Q: The target is a peptidase M15C domain-containing protein from Bacteroidota: MNTNPINTSAAFSGNAQRLLYGRYGDPRTQGWENKWMTRWEIRKEFSWFPAAAIYIHKDFKPKLTAAFHELEAKGLHHEIKSFDGAFNIRYVRGSNSALSVHSWGAAIDMNAPENPLGTAGKWSQAFLETMLVNGIFCGQNWVGRKDPMHFALVNG

The starting design is a 64-residue minibinder: MEDPLDFLLEAAEKVARGKMSRRAFRELLYKTVGENPDVLSLEEGRELLRRVLAAFREEVEARR

Predicted starting complex, target first:
């Protein structure tokens, strides 16, 4: 195995990855998950959510909480049909080196069956605007290849 | 240093005048907010962004 500084730097080469690394460090290090991750029993707070609990970054939870309350107030929460993943230390698709933002627990996937990678996506703009004002970015609004299931603490 | 939210408000006015598409505005919004994460760090910044989005939505509805 070759672990040199260039490979480590490549893992954080995207703008989103650089922000997450600078703020939280490398999620692959010993003890990182204990410091930064939380298991959130989300359905106790939002009975309509498709999963009983999710494992996400501690700083992501309060933003999702605020966003989900606002979605409820607007009736937009009905758009959420499935929870399809969150924390997963892995490379971005097509890369041997760049970490997915899911590696920091800083992204969740919702409605993957309706919103596959590379499609235009089906979220209403009101839904996406509600998420954005609460600090949450969706891959439906990306310029290039879209990932409409993907919601993250950073734009990436 | 230019204020990112003033920039976005100006862009919303361009949409109203037909000088920018709604799709182009949404892409610019994501790019600008994503590159300036501090815009959402204070309630004041979040409130200004809500006003930008409300202005944009109001302009779109007025053109129906």
């Amino acid at each position: 195995m070759n672990t040199n500084p260039i490979n480590t730097s490549a893992a954080f080469s995207g703008n989103a990855q650089r922000l997450l690394y600078g703020r939280y460090g490398d999620p692959r290090t010993q003890g990182w998950e204990n410091k930064w991750m939380t298991r959130w029993e989300i359905r106790k707070e939002f009975s309509w959510f498709p999963a009983a609990a999710i494992y996400i970054h501690k700083d992501f939870k309060p933003k999702l909480t605020a966003a989900f309350h606002e979605l409820e107030a607007k009736g937009l929460h009905h758009e959420i049909k499935s929870f399809d993943g969150a924390f997963n230390i892995r490379y971005v698709r097509g890369s041997n080196s760049a970490l997915s933002v899911h590696s920091w627990g800083a992204a969740i996937d919702m409605n993957a069956p309706e919103n596959p990678l590379g499609t235009a996506g089906k979220w209403s703009q009101a839904f996406l605007e509600t998420m954005l004002v609460n600090g949450i970015f969706c891959g439906q609004n990306w310029v290039g290849r879209k990932d409409p299931m993907h919601f993250a603490l950073v734009n990436g | 240093m230019e204020d990112p939210l003033d920039f976005l408000l100006e862009a919303a006015e361009k949409v109203a005048r037909g000088k920018m598409s709604r799709r182009a505005f949404r892409e610019l919004l994501y790019k600008t907010v994503g590159e300036n994460p501090d815009v959402l760090s204070l309630e004041e910044g979040r409130e200004l962004l809500r006003r930008v989005l409300a202005a944009f939505r109001e302009e779109v509805e007025a053109r129906r």

Where do they meet?

A: The binder's second helix lies against target Q125, L132 and the loop from F137 to V143. Its third helix meets target V133 and the acidic E70 and E129. Every structure and binding outcome here is computed rather than measured.

Q: Is binding lost with V33L, R46K and L53Y together?

A: No, predicted binding improves greatly, and this becomes the working design. In helix 2, V33 touches only target F137, while the longer L33 also reaches L132. In helix 3, Y53 keeps leucine's contact with target E129 and adds V133, which K46, like the arginine, only grazes. Binder G34 also gains a backbone hydrogen bond to target N15. Fuller hydrophobic packing may explain the gain, but no single mutation can be credited.

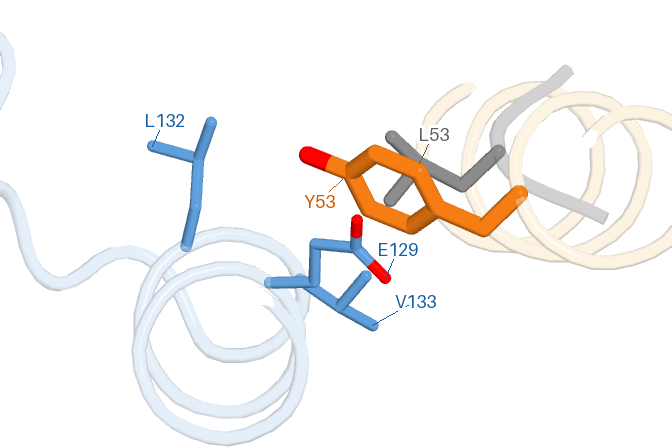
L53Y, with the old side chain gray, the new one orange, and target E129, L132 and V133 blue. Dashes in these pictures mark polar contacts in a single prediction; the description keeps to bonds found in a majority of the models.

Q: Does Y30F cost us anything in binding?

A: Yes, a great deal: the prediction no longer places the binder reliably. Binder Y30, in helix 2, nestles against target L132, F137, N141, W142 and N155, and hydrogen-bonds to the C138 backbone. Phenylalanine keeps the ring but lacks the hydroxyl, suggesting that this bond helps anchor the binder.

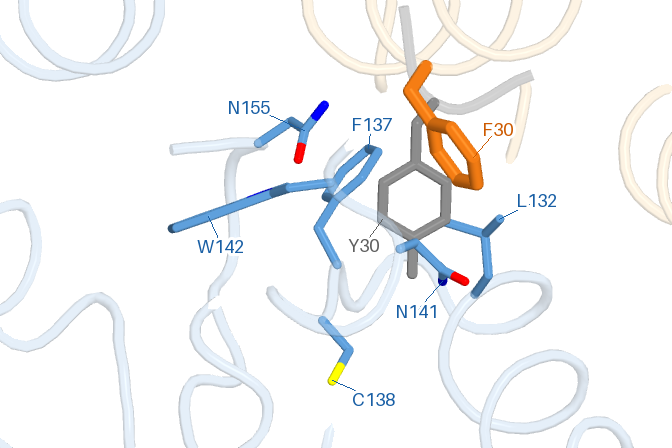
Y30F beside target L132, F137, C138 and W142.

Q: Does Y30V hurt binding?

A: Yes, it hurts predicted binding. Of tyrosine's partners, the small valine keeps only target L132 and N141. The binder shifts: its R22 forms a salt bridge with target E129, its R26 moves a hydrogen bond from Q125 to N141, and its E27 leaves V143. The new contacts apparently cannot replace the old.

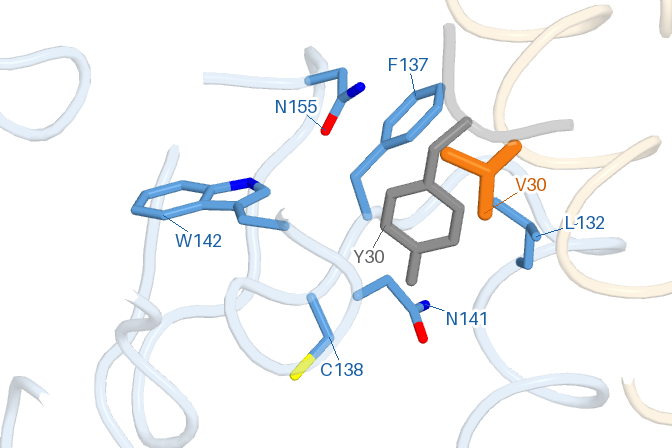
Y30V beside target L132, F137 and N141.

Q: Does the Y30R variant bind more tightly or more loosely than the working design?

A: Far more loosely, by prediction, with no dependable placement. A flexible, charged arginine probably suits the nonpolar surface of target L132 and F137 much less than tyrosine's ring does.

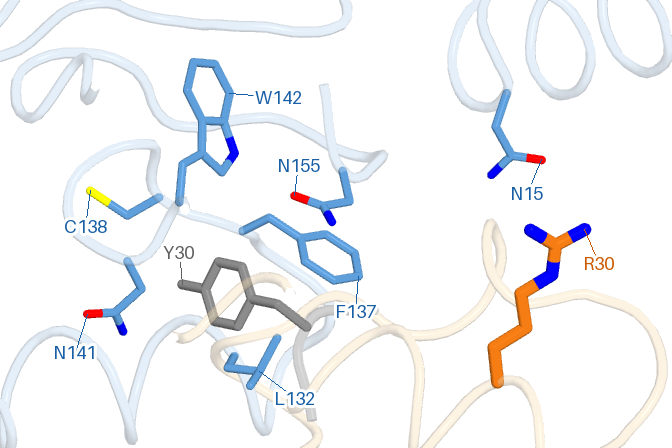
Y30R laid onto the earlier pose, near target L132, F137 and C138.

Q: Is binding lost with L49E?

A: Yes, predicted binding declines sharply, and the binder's position becomes uncertain. Its L49, in helix 3, rests on target L132 and V133. Glutamate would likely bury a charge against those hydrophobic side chains.

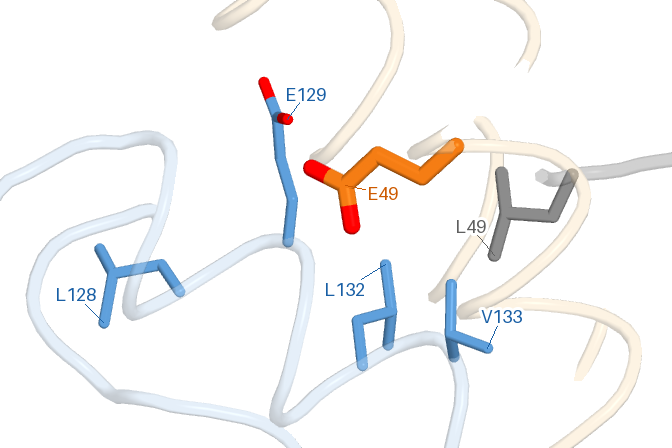
L49E laid onto the earlier pose, near target E129, L132 and V133.

Q: Does V52I cost us anything?

A: No, it gains predicted binding and joins the working design. Neither residue at this helix 3 position touches the target consistently. Binder R23 no longer sits near the like-charged target K146 in this model, but the contacts offer no clear explanation.

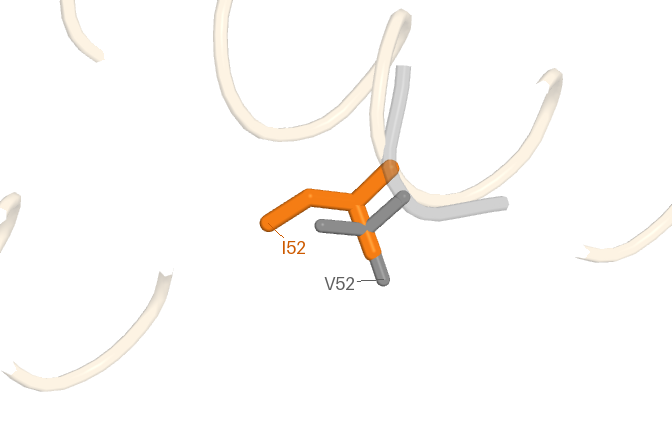
V52I, with no target residue close enough to draw.

Q: Do L33V, K46W and Y53N together hurt binding?

A: Yes, badly, according to the prediction, which finds no convincing complex. Binder L33 covers target L132 and F137, and binder Y53 covers E129 and V133, so smaller residues plausibly give up packing. Tryptophan also adds bulk where K46 merely brushes target V133. Their separate effects are unknown.

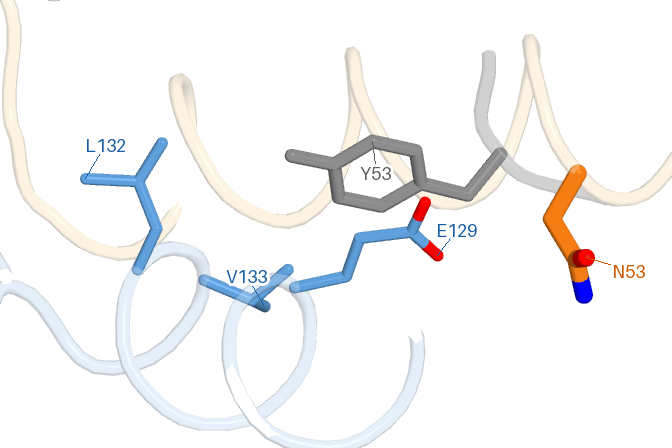
Y53N laid onto the earlier pose, near target E129, L132 and V133.

Q: Is binding tighter or looser with Y30A?

A: Much looser in the prediction, with no settled arrangement. Alanine's methyl group can neither span target L132, F137, N141 and W142 nor hydrogen-bond to C138, so it probably leaves a gap.

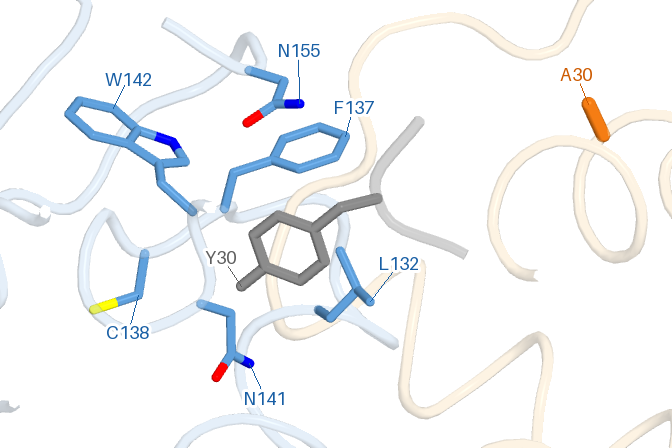
Y30A laid onto the earlier pose, near target F137, C138 and W142.

Q: Is binding lost with E27I, G34K and R50K together?

A: Yes, computed binding falls steeply, and no trustworthy pose emerges. In the working design, E27 leans on target V143, G34 skims N15, L19, F137 and N155, and R50 touches V133 while forming a salt bridge with E70. Lysine might crowd position 34 or reach E70 less well from position 50, and isoleucine might fit poorly against V143. This design cannot separate those possibilities.

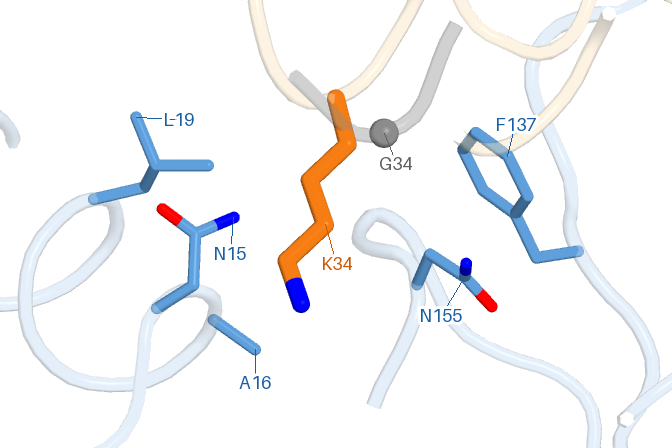
G34K laid onto the earlier pose, near target N15, L19 and F137.

Q: Does E27Y cost us any binding?

A: Yes, the predicted loss is large, leaving the complex ill defined. Binder E27, in helix 2, lies against target V143. A rigid aromatic ring may be too bulky beside that loop, though this one contact hardly explains so large a drop.

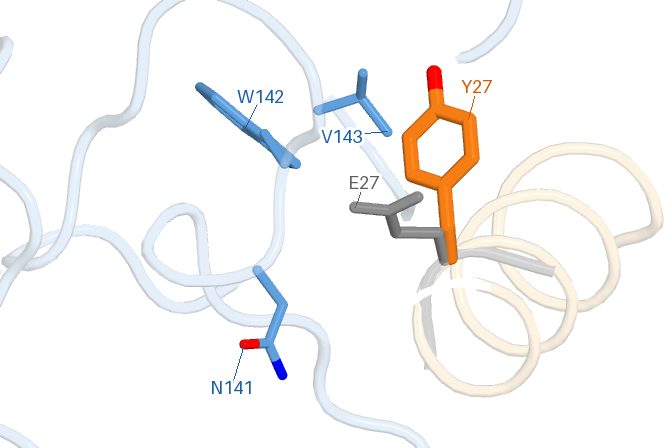
E27Y laid onto the earlier pose, near target N141, W142 and V143.

Q: Does Y30L hurt binding?

A: Yes, it is predicted to hurt severely, and the binder has no clear resting place. Leucine is hydrophobic enough for target L132 and F137, but lacks tyrosine's flat ring and its bond to C138. Hydrophobicity alone seems insufficient here.

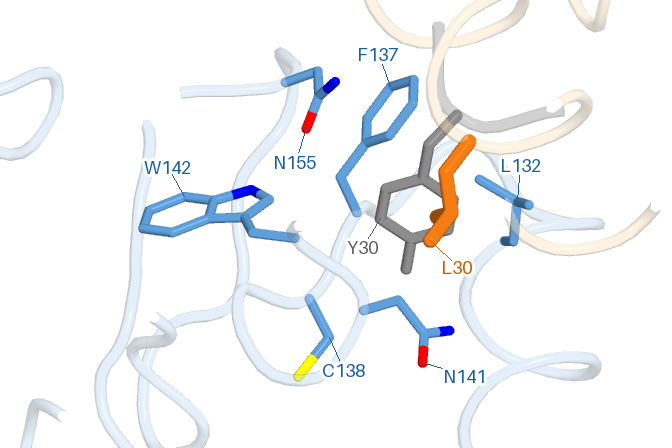
Y30L laid onto the earlier pose, near target L132, F137 and C138.

Q: Does L29R make binding tighter or looser?

A: Predicted binding is far looser, and the pose is doubtful. Binder L29, in helix 2, presses against target L132, as do binder Y30, L33 and L49. Arginine would put a charge into this nonpolar cluster, probably disrupting it.

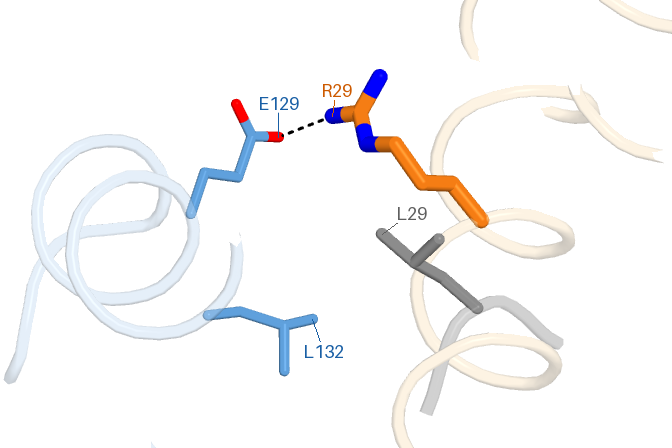
L29R beside target E129 and L132.

Q: Is binding lost with S41D?

A: No, predicted binding improves, and D41 enters the working design. Serine, in the loop between binder helices 2 and 3, makes only glancing contact with target K63. The negatively charged aspartate forms a salt bridge with that lysine, the likely source of the gain.

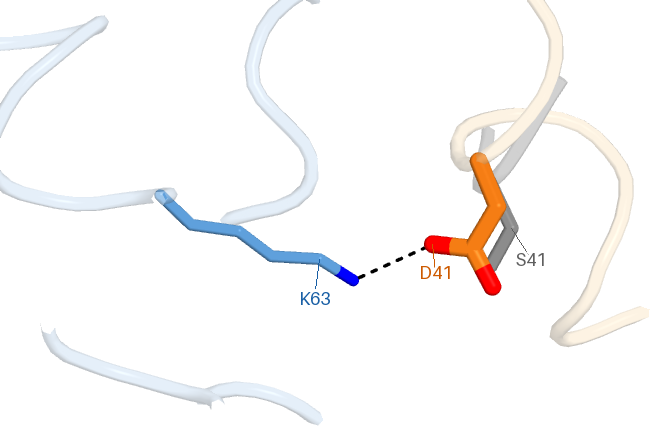
S41D beside target K63.

Q: Does G34M cost us anything?

A: Yes, modelled binding drops heavily, with no reliable fit. Binder G34, in helix 2, comes close enough to make a backbone hydrogen bond to target N15. Glycine has no side chain, and there is probably too little room for methionine's.

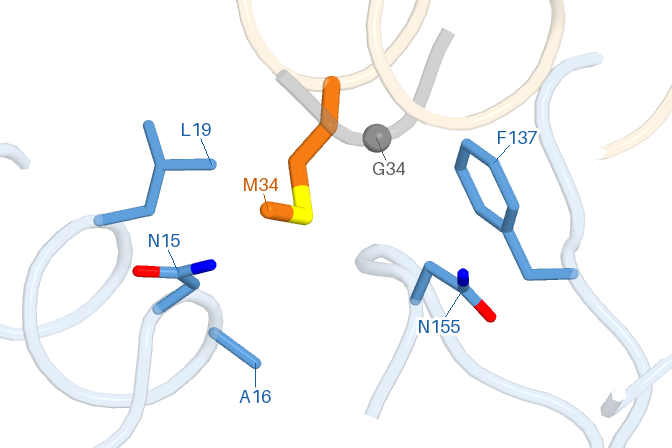
G34M beside target N15, L19 and F137.

Q: Does E35H hurt binding?

A: No, predicted binding is essentially unchanged, and the working design keeps E35. This helix 2 glutamate scarcely reaches target N15, and histidine makes no lasting contact, which may explain the tolerance. Binder P37 picks up contact with target F137, without evident benefit.

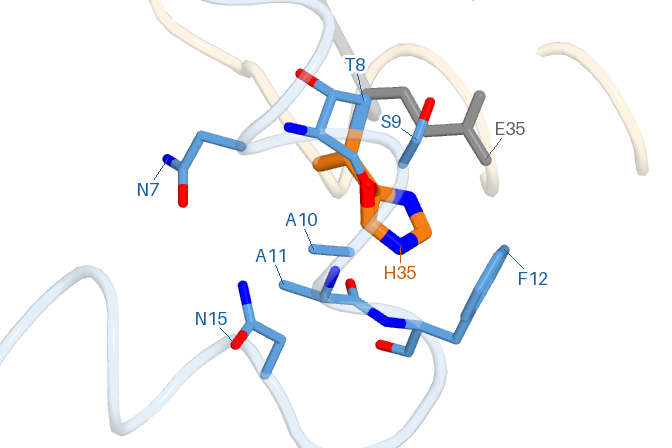
E35H beside target N7 through F12 and N15.

Q: With I52 and D41 now in place, does Y30R bind more tightly or more loosely than the working design?

A: Far more loosely, the prediction says, again without a credible pose. The gains elsewhere apparently cannot make up for losing tyrosine's fit against target L132, F137, N141 and W142 and its bond to C138.

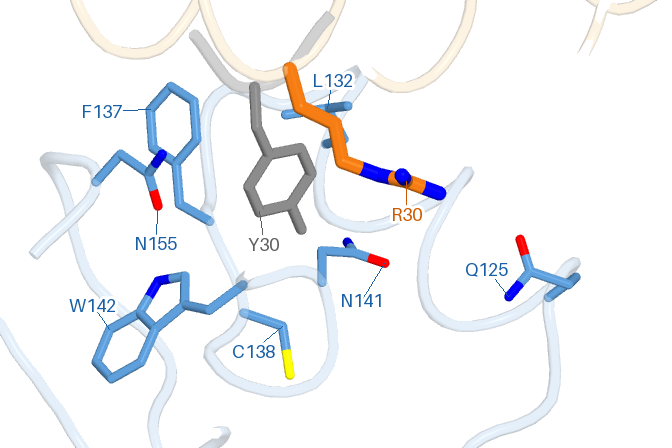
Y30R beside target L132, F137, C138 and W142.

Q: Which design is best overall?

A: The one carrying V33L, S41D, R46K, V52I and L53Y, which has a confidently modelled interface and is predicted to bind far better than the start: MEDPLDFLLEAAEKVARGKMSRRAFRELLYKTLGENPDVLDLEEGKELLRRIYAAFREEVEARR

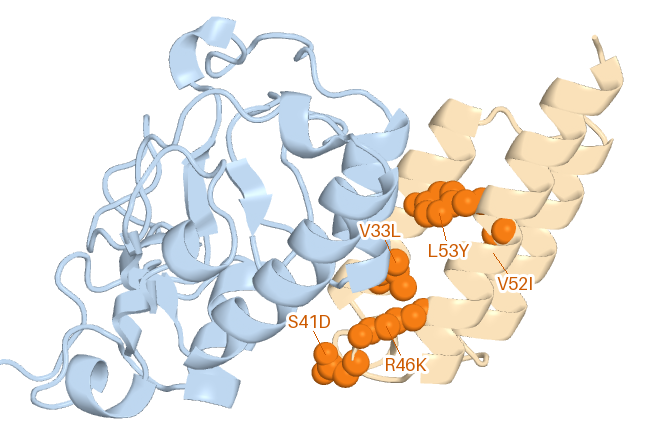
The final complex, with the target pale blue, the binder pale orange and side chains that differ from the start as orange spheres.

Q: What does this target want from a binder?

A: The predictions favor tyrosine at binder position 30, with its ring against target L132, F137, N141 and W142 and its hydroxyl bonded to the C138 backbone. Phenylalanine, valine, leucine, alanine and arginine all fall short. Around it, they favor hydrophobic cover for target L132, V133 and F137 from binder L29, L33 and L49, with Y53 against target E129, although L33 and Y53 are only assessed alongside other mutations.

At the edges, the best design pairs opposite charges: binder D41 with target K63, and binder R50 with target E70. The predictions also prefer glycine at 34, glutamate over tyrosine at 27, and isoleucine over valine at 52, away from direct contact. They argue against charge at 29 or 49, bulk at 34, and giving up the tyrosine at 30.